Swaps in a minibinder against a PspA/IM30 family protein

The target is a PspA/IM30 family protein from the FCB group.

Target sequence: MDSLWDKIKQSVIDSASVAAEKAEYLGRIGRARLDIAETRHAIRDRFADLGGIAYESLKDDGEGADIGSSDAVKDLVGTIGVLETELASREEALNQLRAESGEAAEEDE

Starting binder: DEDLRFLEAIYDQFIYIVENYRDPREALREMRELEREYEEEGVLSADARRALREFREAYERRIR

Co-folded model of the target and the binder:
């Protein structure tokens, strides 16, 4: 199945090699963008967790406990910091992929 | 080039859904519907269809 498909694909490639390279680039771009979206989603979830802690602390106690000294809040802030670093790294990876694919577009697959 | 621009626009829609829908099942369902609509319009090349399917399947694996 794969072998037959590859032979048909090779026949088409002689007249559309740019299309094959573009398909690989399109797939890589999609996966890189999904990585970024996943990281942003995780960051948003951690901010929602912080909001939940603040709401429960202020709602029930009424005195406004010192939220900033909570171990749970400190852990969440640290986690967000790590995720923001990861986001920056993933955004740079996408930028590099776009630059590299532009160069590779003039070569074969 | 035209496929790339068109696909990037669809990726923008998919990413918006991923980032703004709270329920990942609902996000996945919306992506399937948009993919289907674009396919019915006859505007997707074979390469673009494959790329969109791979994106959706990758998202599906990540929300498990």
């Amino acid at each position: 199945m794969d072998s037959l498909w590859d032979k048909i694909k090779q026949s088409v490639i002689d007249s559309a090699s740019v299309a094959a390279e573009k398909a690989e680039y399109l797939g890589r771009i999609g996966r890189a963008r999904l990585d970024i979206a996943e990281t942003r989603h995780a960051i948003r979830d951690r901010f929602a967790d912080l909001g939940g802690i603040a709401y429960e602390s202020l709602k029930d106690d009424g005195e406004g406990a010192d939220i900033g000294s909570s171990d749970a809040v400190k852990d969440l802030v640290g986690t967000i910091g790590v995720l923001e670093t990861e986001l920056a790294s993933r955004e740079e990876a996408l930028n590099q992929l776009r630059a590299e694919s532009g160069e590779a577009a003039e070569e074969d697959e | 080039d035209e496929d790339l621009r068109f696909l990037e626009a669809i990726y923008d829609q998919f990413i918006y859904i991923v980032e703004n829908y709270r329920d990942p099942r609902e996000a996945l369902r919306e992506m399937r519907e948009l993919e289907r609509e674009y396919e019915e319009e006859g505007v997707l090349s074979a390469d673009a269809r494959r790329a969109l399917r791979e994106f959706r399947e990758a998202y599906e694996r990540r929300i498990r």

All structures and binding outcomes here are computed, and none is measured.

Variant 1 is Y11S. In the binder's first helix, Y11 hydrogen-bonds to the backbone of target L26 and rests against I29, G30 and R33. The swap is predicted to weaken binding greatly. No reliable pose emerges, probably because serine can neither cover the surface around G30 nor reach that backbone.

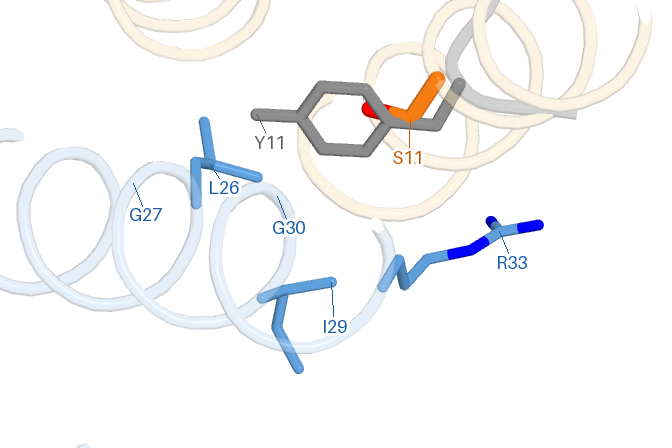
Y11S overlaid on the earlier pose, with the old side chain gray, the new one orange and target L26, I29, G30 and R33 blue. Dashes in these pictures mark polar contacts in a single prediction; the description keeps to bonds found in a majority of the models.

Variant 2 is L4I/I15V/F55Y. In helix 1, L4 lies against target Y25 and L26, and I15 against R33 and A37; in helix 3, F55 covers target G30 and L34. The calculation strongly disfavors the set and cannot place the binder with confidence. A hydroxyl at 55 or less bulk at 15 could spoil the nonpolar fit, but the effects cannot be separated.

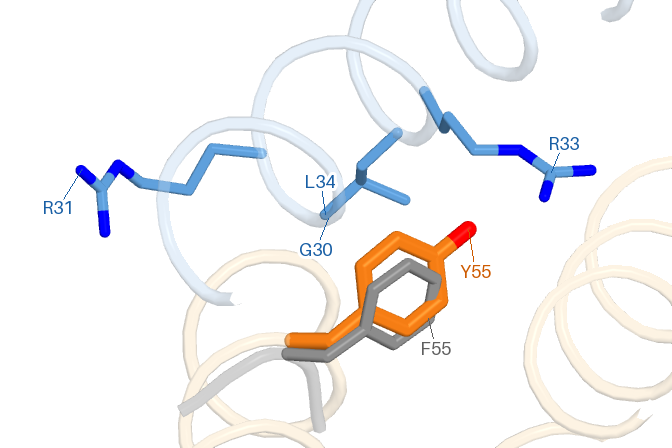
F55Y overlaid on the earlier pose near target G30 and L34.

Variant 3, D12E, lengthens a helix 1 acid that forms a salt bridge with target R33. It is expected to reduce affinity, and the pose becomes uncertain. Since the charge is unchanged, the reach of the carboxylate seems to matter.

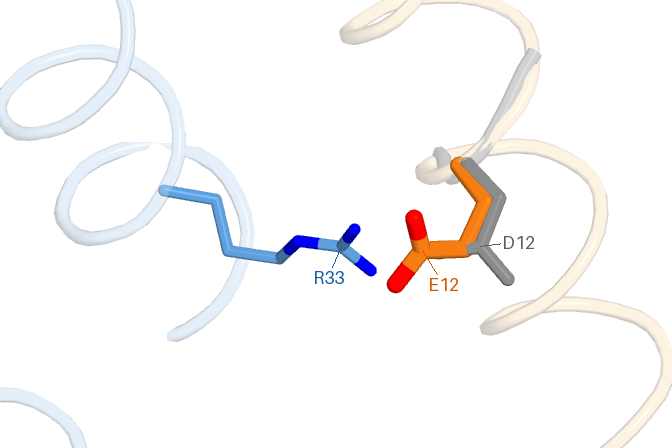
D12E overlaid on the earlier pose beside target R33.

Variant 4, Y11W/D12W/E54I, replaces both the tyrosine over target G30 and the acid paired with R33, along with a helix 3 residue that grazes target G27 and R31. It is computed to be highly unfavorable, with no dependable pose. Adjacent tryptophans may crowd the target helix, and the charge at 12 is gone.

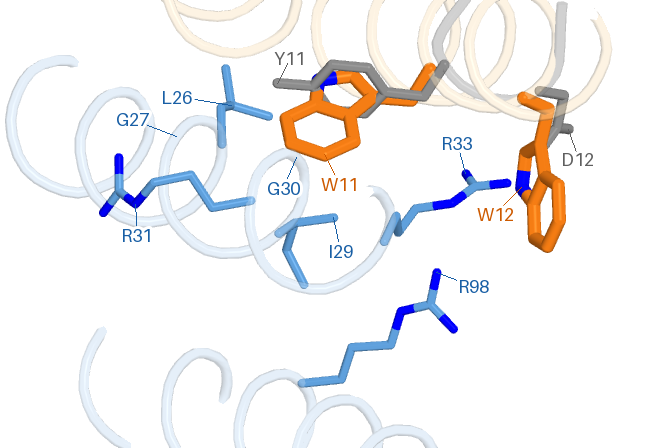
Y11W/D12W overlaid on the earlier pose near target L26, G30 and R33.

Variant 5 is L7N, at a helix 1 leucine that touches target L26. Binding is predicted to be severely impaired, and no clear pose is found. A polar amide is probably costly to bury against a leucine, which offers it no side-chain hydrogen bonds.

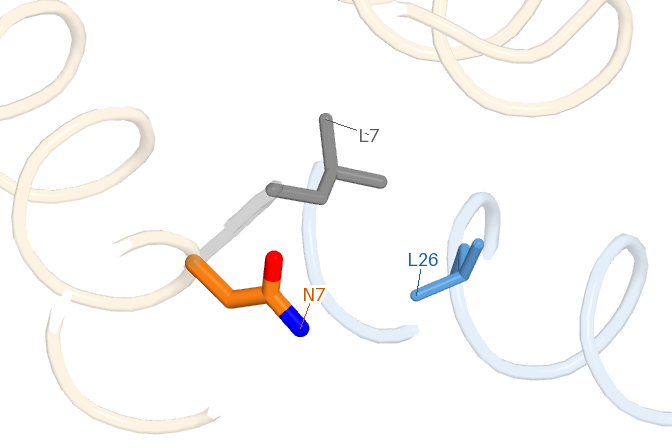
L7N overlaid on the earlier pose beside target L26.

Variant 6, Y11F/D47A, removes the hydroxyl of Y11, the backbone partner of target L26, and trims a helix 3 aspartate lying on target A23. The pair is disfavored by the calculation and leaves the placement in doubt. Losing the hydrogen bond is a plausible cause, though Y11F is not tested alone.

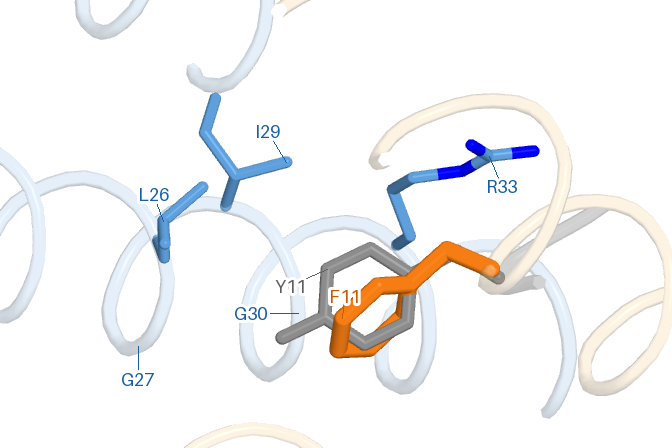
Y11F overlaid on the earlier pose near target L26, I29 and G30.

Variant 7, Y11N, puts an amide in place of the ring that spans target L26 to R33. This is predicted to weaken binding. The pose is again unreliable, suggesting that a short polar group cannot replace tyrosine's reach and flat surface.

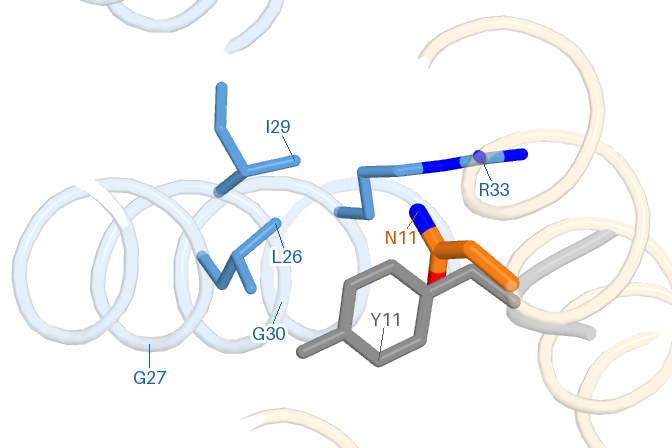
Y11N overlaid on the earlier pose near target L26, G30 and R33.

Variant 8 is E8R/Y11V/F55Y. E8, in helix 1, pairs with target R33 and R98, while both aromatic rings lie on target G30. A large drop in affinity is expected, and the binder finds no convincing position. An arginine facing other arginines is likely to be repelled, but the ring changes may contribute too.

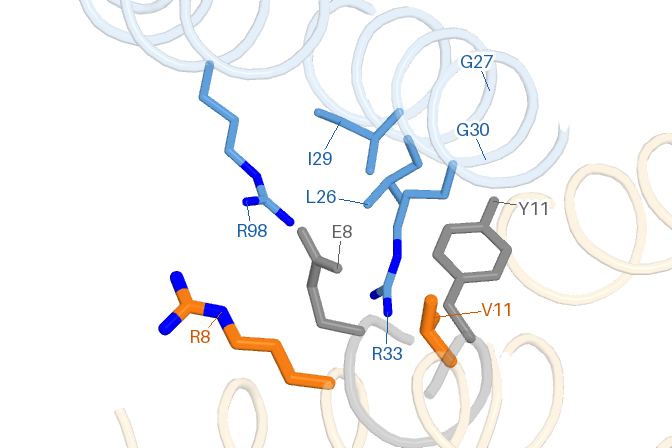
E8R/Y11V overlaid on the earlier pose near target G30, R33 and R98.

Variant 9, L4Q/F55W/Y59R, changes the leucine on target Y25 and L26 and the helix 3 aromatics on target L34. Predicted binding is about the same, and the starting binder remains the working design. The pose is different, however: binder W55 meets the target's own L4, while binder Q4 and R59 make no lasting contact. The tie therefore does not show that the original site tolerates these swaps.

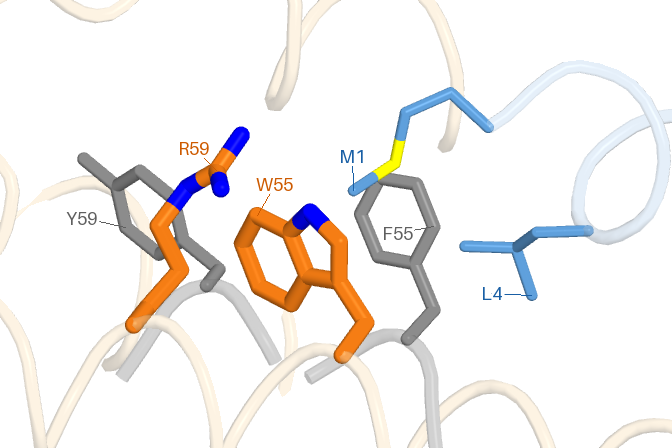
F55W/Y59R near target M1 and L4, with the old binder overlaid on the new pose.

Variant 10 is L7T/D12L, at the binder residues that meet target L26 and R33, respectively. The calculation finds it very unfavorable and gives no trustworthy pose. Threonine brings a hydroxyl to a nonpolar contact and leucine cannot form a salt bridge; either could be responsible.

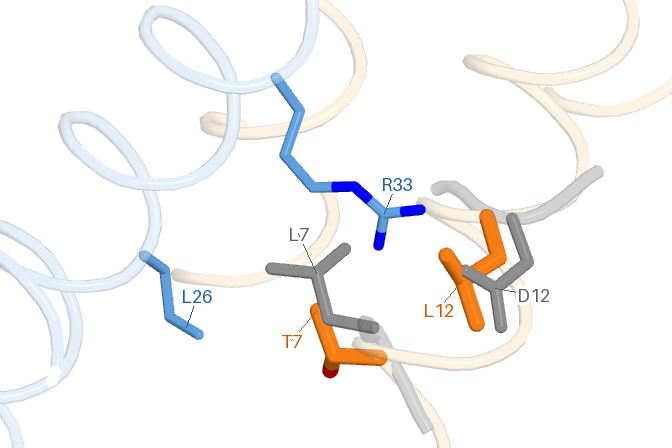
L7T/D12L overlaid on the earlier pose beside target L26 and R33.

Variant 11 is I15L/F55N/R62Q. I15 touches target R33 and A37, F55 covers G30 and L34, and R62 in helix 3 leans on L34 while pairing with D35 and E38. The combination is predicted to impair binding sharply, with no settled pose. Giving up an aromatic surface and a complementary charge together is a likely explanation.

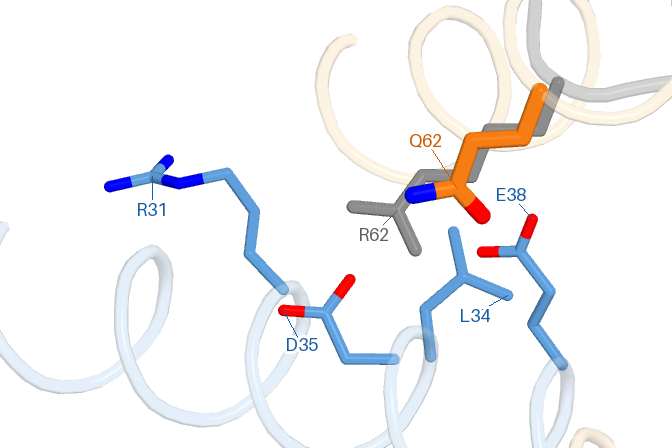
R62Q overlaid on the earlier pose near target L34, D35 and E38.

Variant 12 is L4V/D47A/A48L. L4 contacts target Y25 and L26, D47 contacts target A23, and its neighbor A48 has no regular partner. The set is predicted to strengthen binding and becomes the working design. V4 keeps Y25, A47 has no persistent contact, and L48 brushes L26. Binder D1 also pairs with target K22, and I15 gains L34. A better nonpolar fit around L26 may help, though no single swap can be credited.

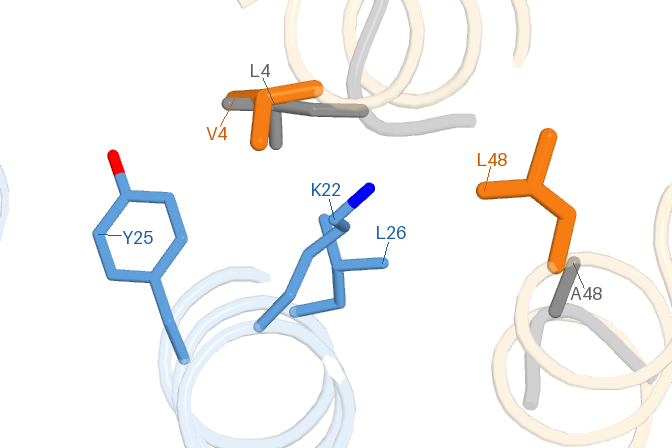
L4V/A48L near target K22, Y25 and L26.

Variant 13 is Y11F/E19N/E40R. Y11 still hydrogen-bonds to the backbone of target L26, E19 in helix 1 lightly touches target A37, R40, H41 and R44, and binder E40 in helix 2 has no stable contact. This variant is strongly disfavored by the calculation and lacks a credible pose. The missing hydroxyl is again a suspect, as is added net positive charge against an arginine-rich helix.

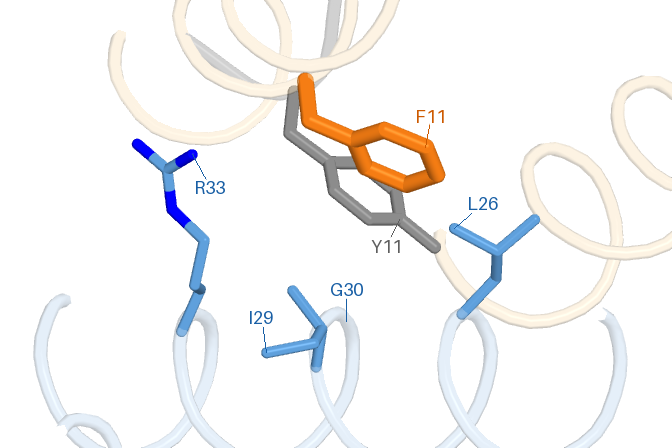
Y11F overlaid on the earlier pose near target L26, I29, G30 and R33.

Variant 14, E19Y/N20Q/Y59L, alters the same lightly engaged glutamate, a neighbor with no regular contact, and the tyrosine on target L34. Affinity is expected to fall. The pose shifts: Y19 lies on target A37 and H41, Q20 skims R44, L59 keeps L34, and binder E8 gains I29. These contacts may not make up for removing an acid near target R40 and R44.

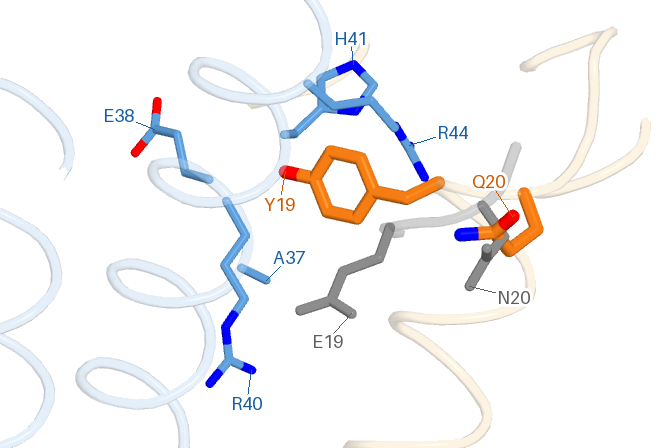
E19Y/N20Q near target A37, R40, H41 and R44.

Variant 15 is D3E/A58D. D3 in helix 1 forms a salt bridge with target K22, and A58 in helix 3 only just reaches target L34. The pair is computed to be favorable and is carried forward. E3 keeps the salt bridge and also lies along K22, while D58 sits against L34. Binder V18 gains a backbone hydrogen bond with target H41, and I15 loses L34. The longer acid may suit the lysine better, but neither swap is isolated.

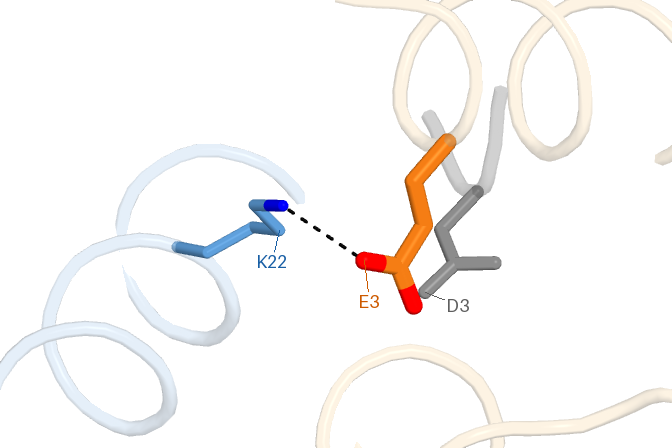
D3E beside target K22.

Variant 16 is R5Y/A47P. In the working design, R5 in helix 1 forms a salt bridge with target E107, and A47 now touches target A23. Computed affinity hardly changes, so neither swap is kept. Y5 has no consistent partner and P47 grazes target A19; binder E3 loses its packing on K22, and E8 its salt bridge with R33. The contacts do not explain why these losses cost so little.

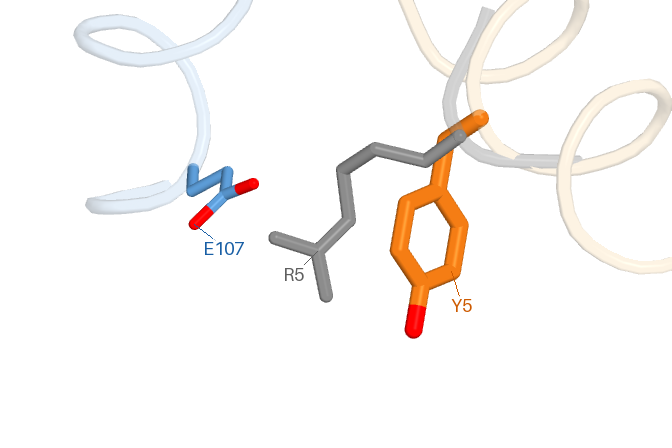
R5Y beside target E107.

Variant 17, L7A, shortens the binder leucine on target L26. It is predicted to improve binding and joins the working design. A7 still touches L26, and binder L48 now rests on it too. I15 regains target L34 and E19 settles on A37, while E3 packs less on K22. A small nonpolar residue may let the helices seat more closely without the polarity of asparagine or threonine, although those were tried before L48 was present.

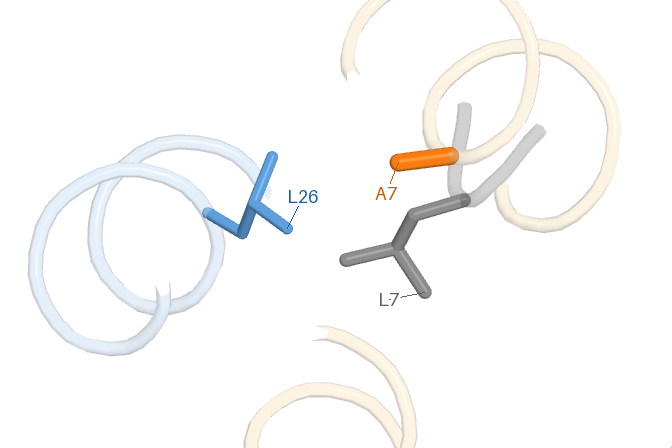
L7A beside target L26.

Variant 18 is Q13R/V18I/A46E. V18 in helix 1 lightly touches target L34 and A37, whereas Q13 and A46 have no lasting contacts. The calculation shows no clear preference, and the working design stands. R13 and E46 remain unengaged and I18 only brushes L34, while the I15, E19 and L48 contacts just gained slip away. The swapped positions are probably peripheral.

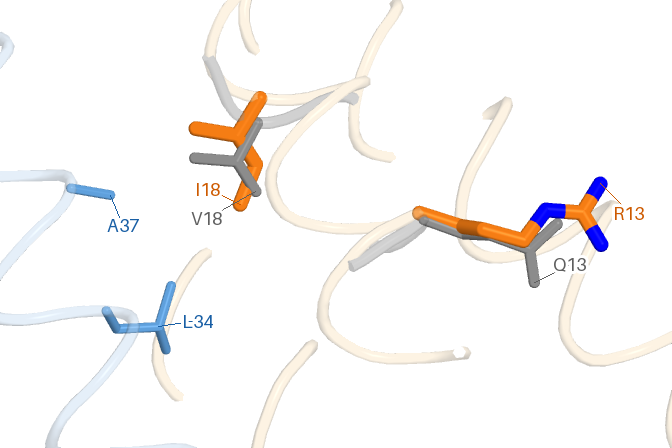
Q13R/V18I near target L34 and A37.

The best design overall is variant 17, carrying D3E/L4V/L7A/D47A/A48L/A58D. It has a confidently modelled interface and is predicted to bind far better than the starting binder.

Final binder: DEEVRFAEAIYDQFIYIVENYRDPREALREMRELEREYEEEGVLSAALRRALREFREDYERRIR

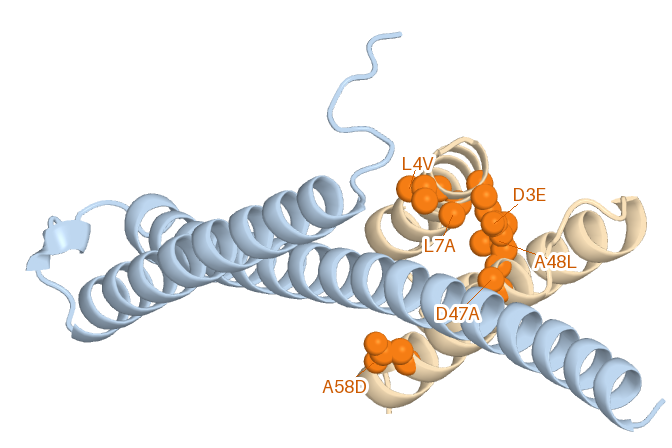
The final complex, with the target pale blue, the binder pale orange and side chains that differ from the start as orange spheres.

The predictions favor nonpolar cover along the target helix from A23 to A37. Binder position 11 is best left as tyrosine, lying over target G30 and bonding to the L26 backbone. Around target Y25 and L26, the favored arrangement is a small A7 with V4, L48 and A51. Target L34 is covered by binder I15, F55 and Y59, with D58 alongside.

Around this strip, the predictions favor complementary charges: binder D1 and E3 for target K22, E8 for R33 and R98, the short D12 for R33, E19 for R40, and R62 for D35 and E38. They argue against replacing Y11, putting a polar residue at 7 or lengthening D12. With less certainty, since these swaps came in groups, they also discourage replacing F55 or removing the charges at 8, 19 and 62.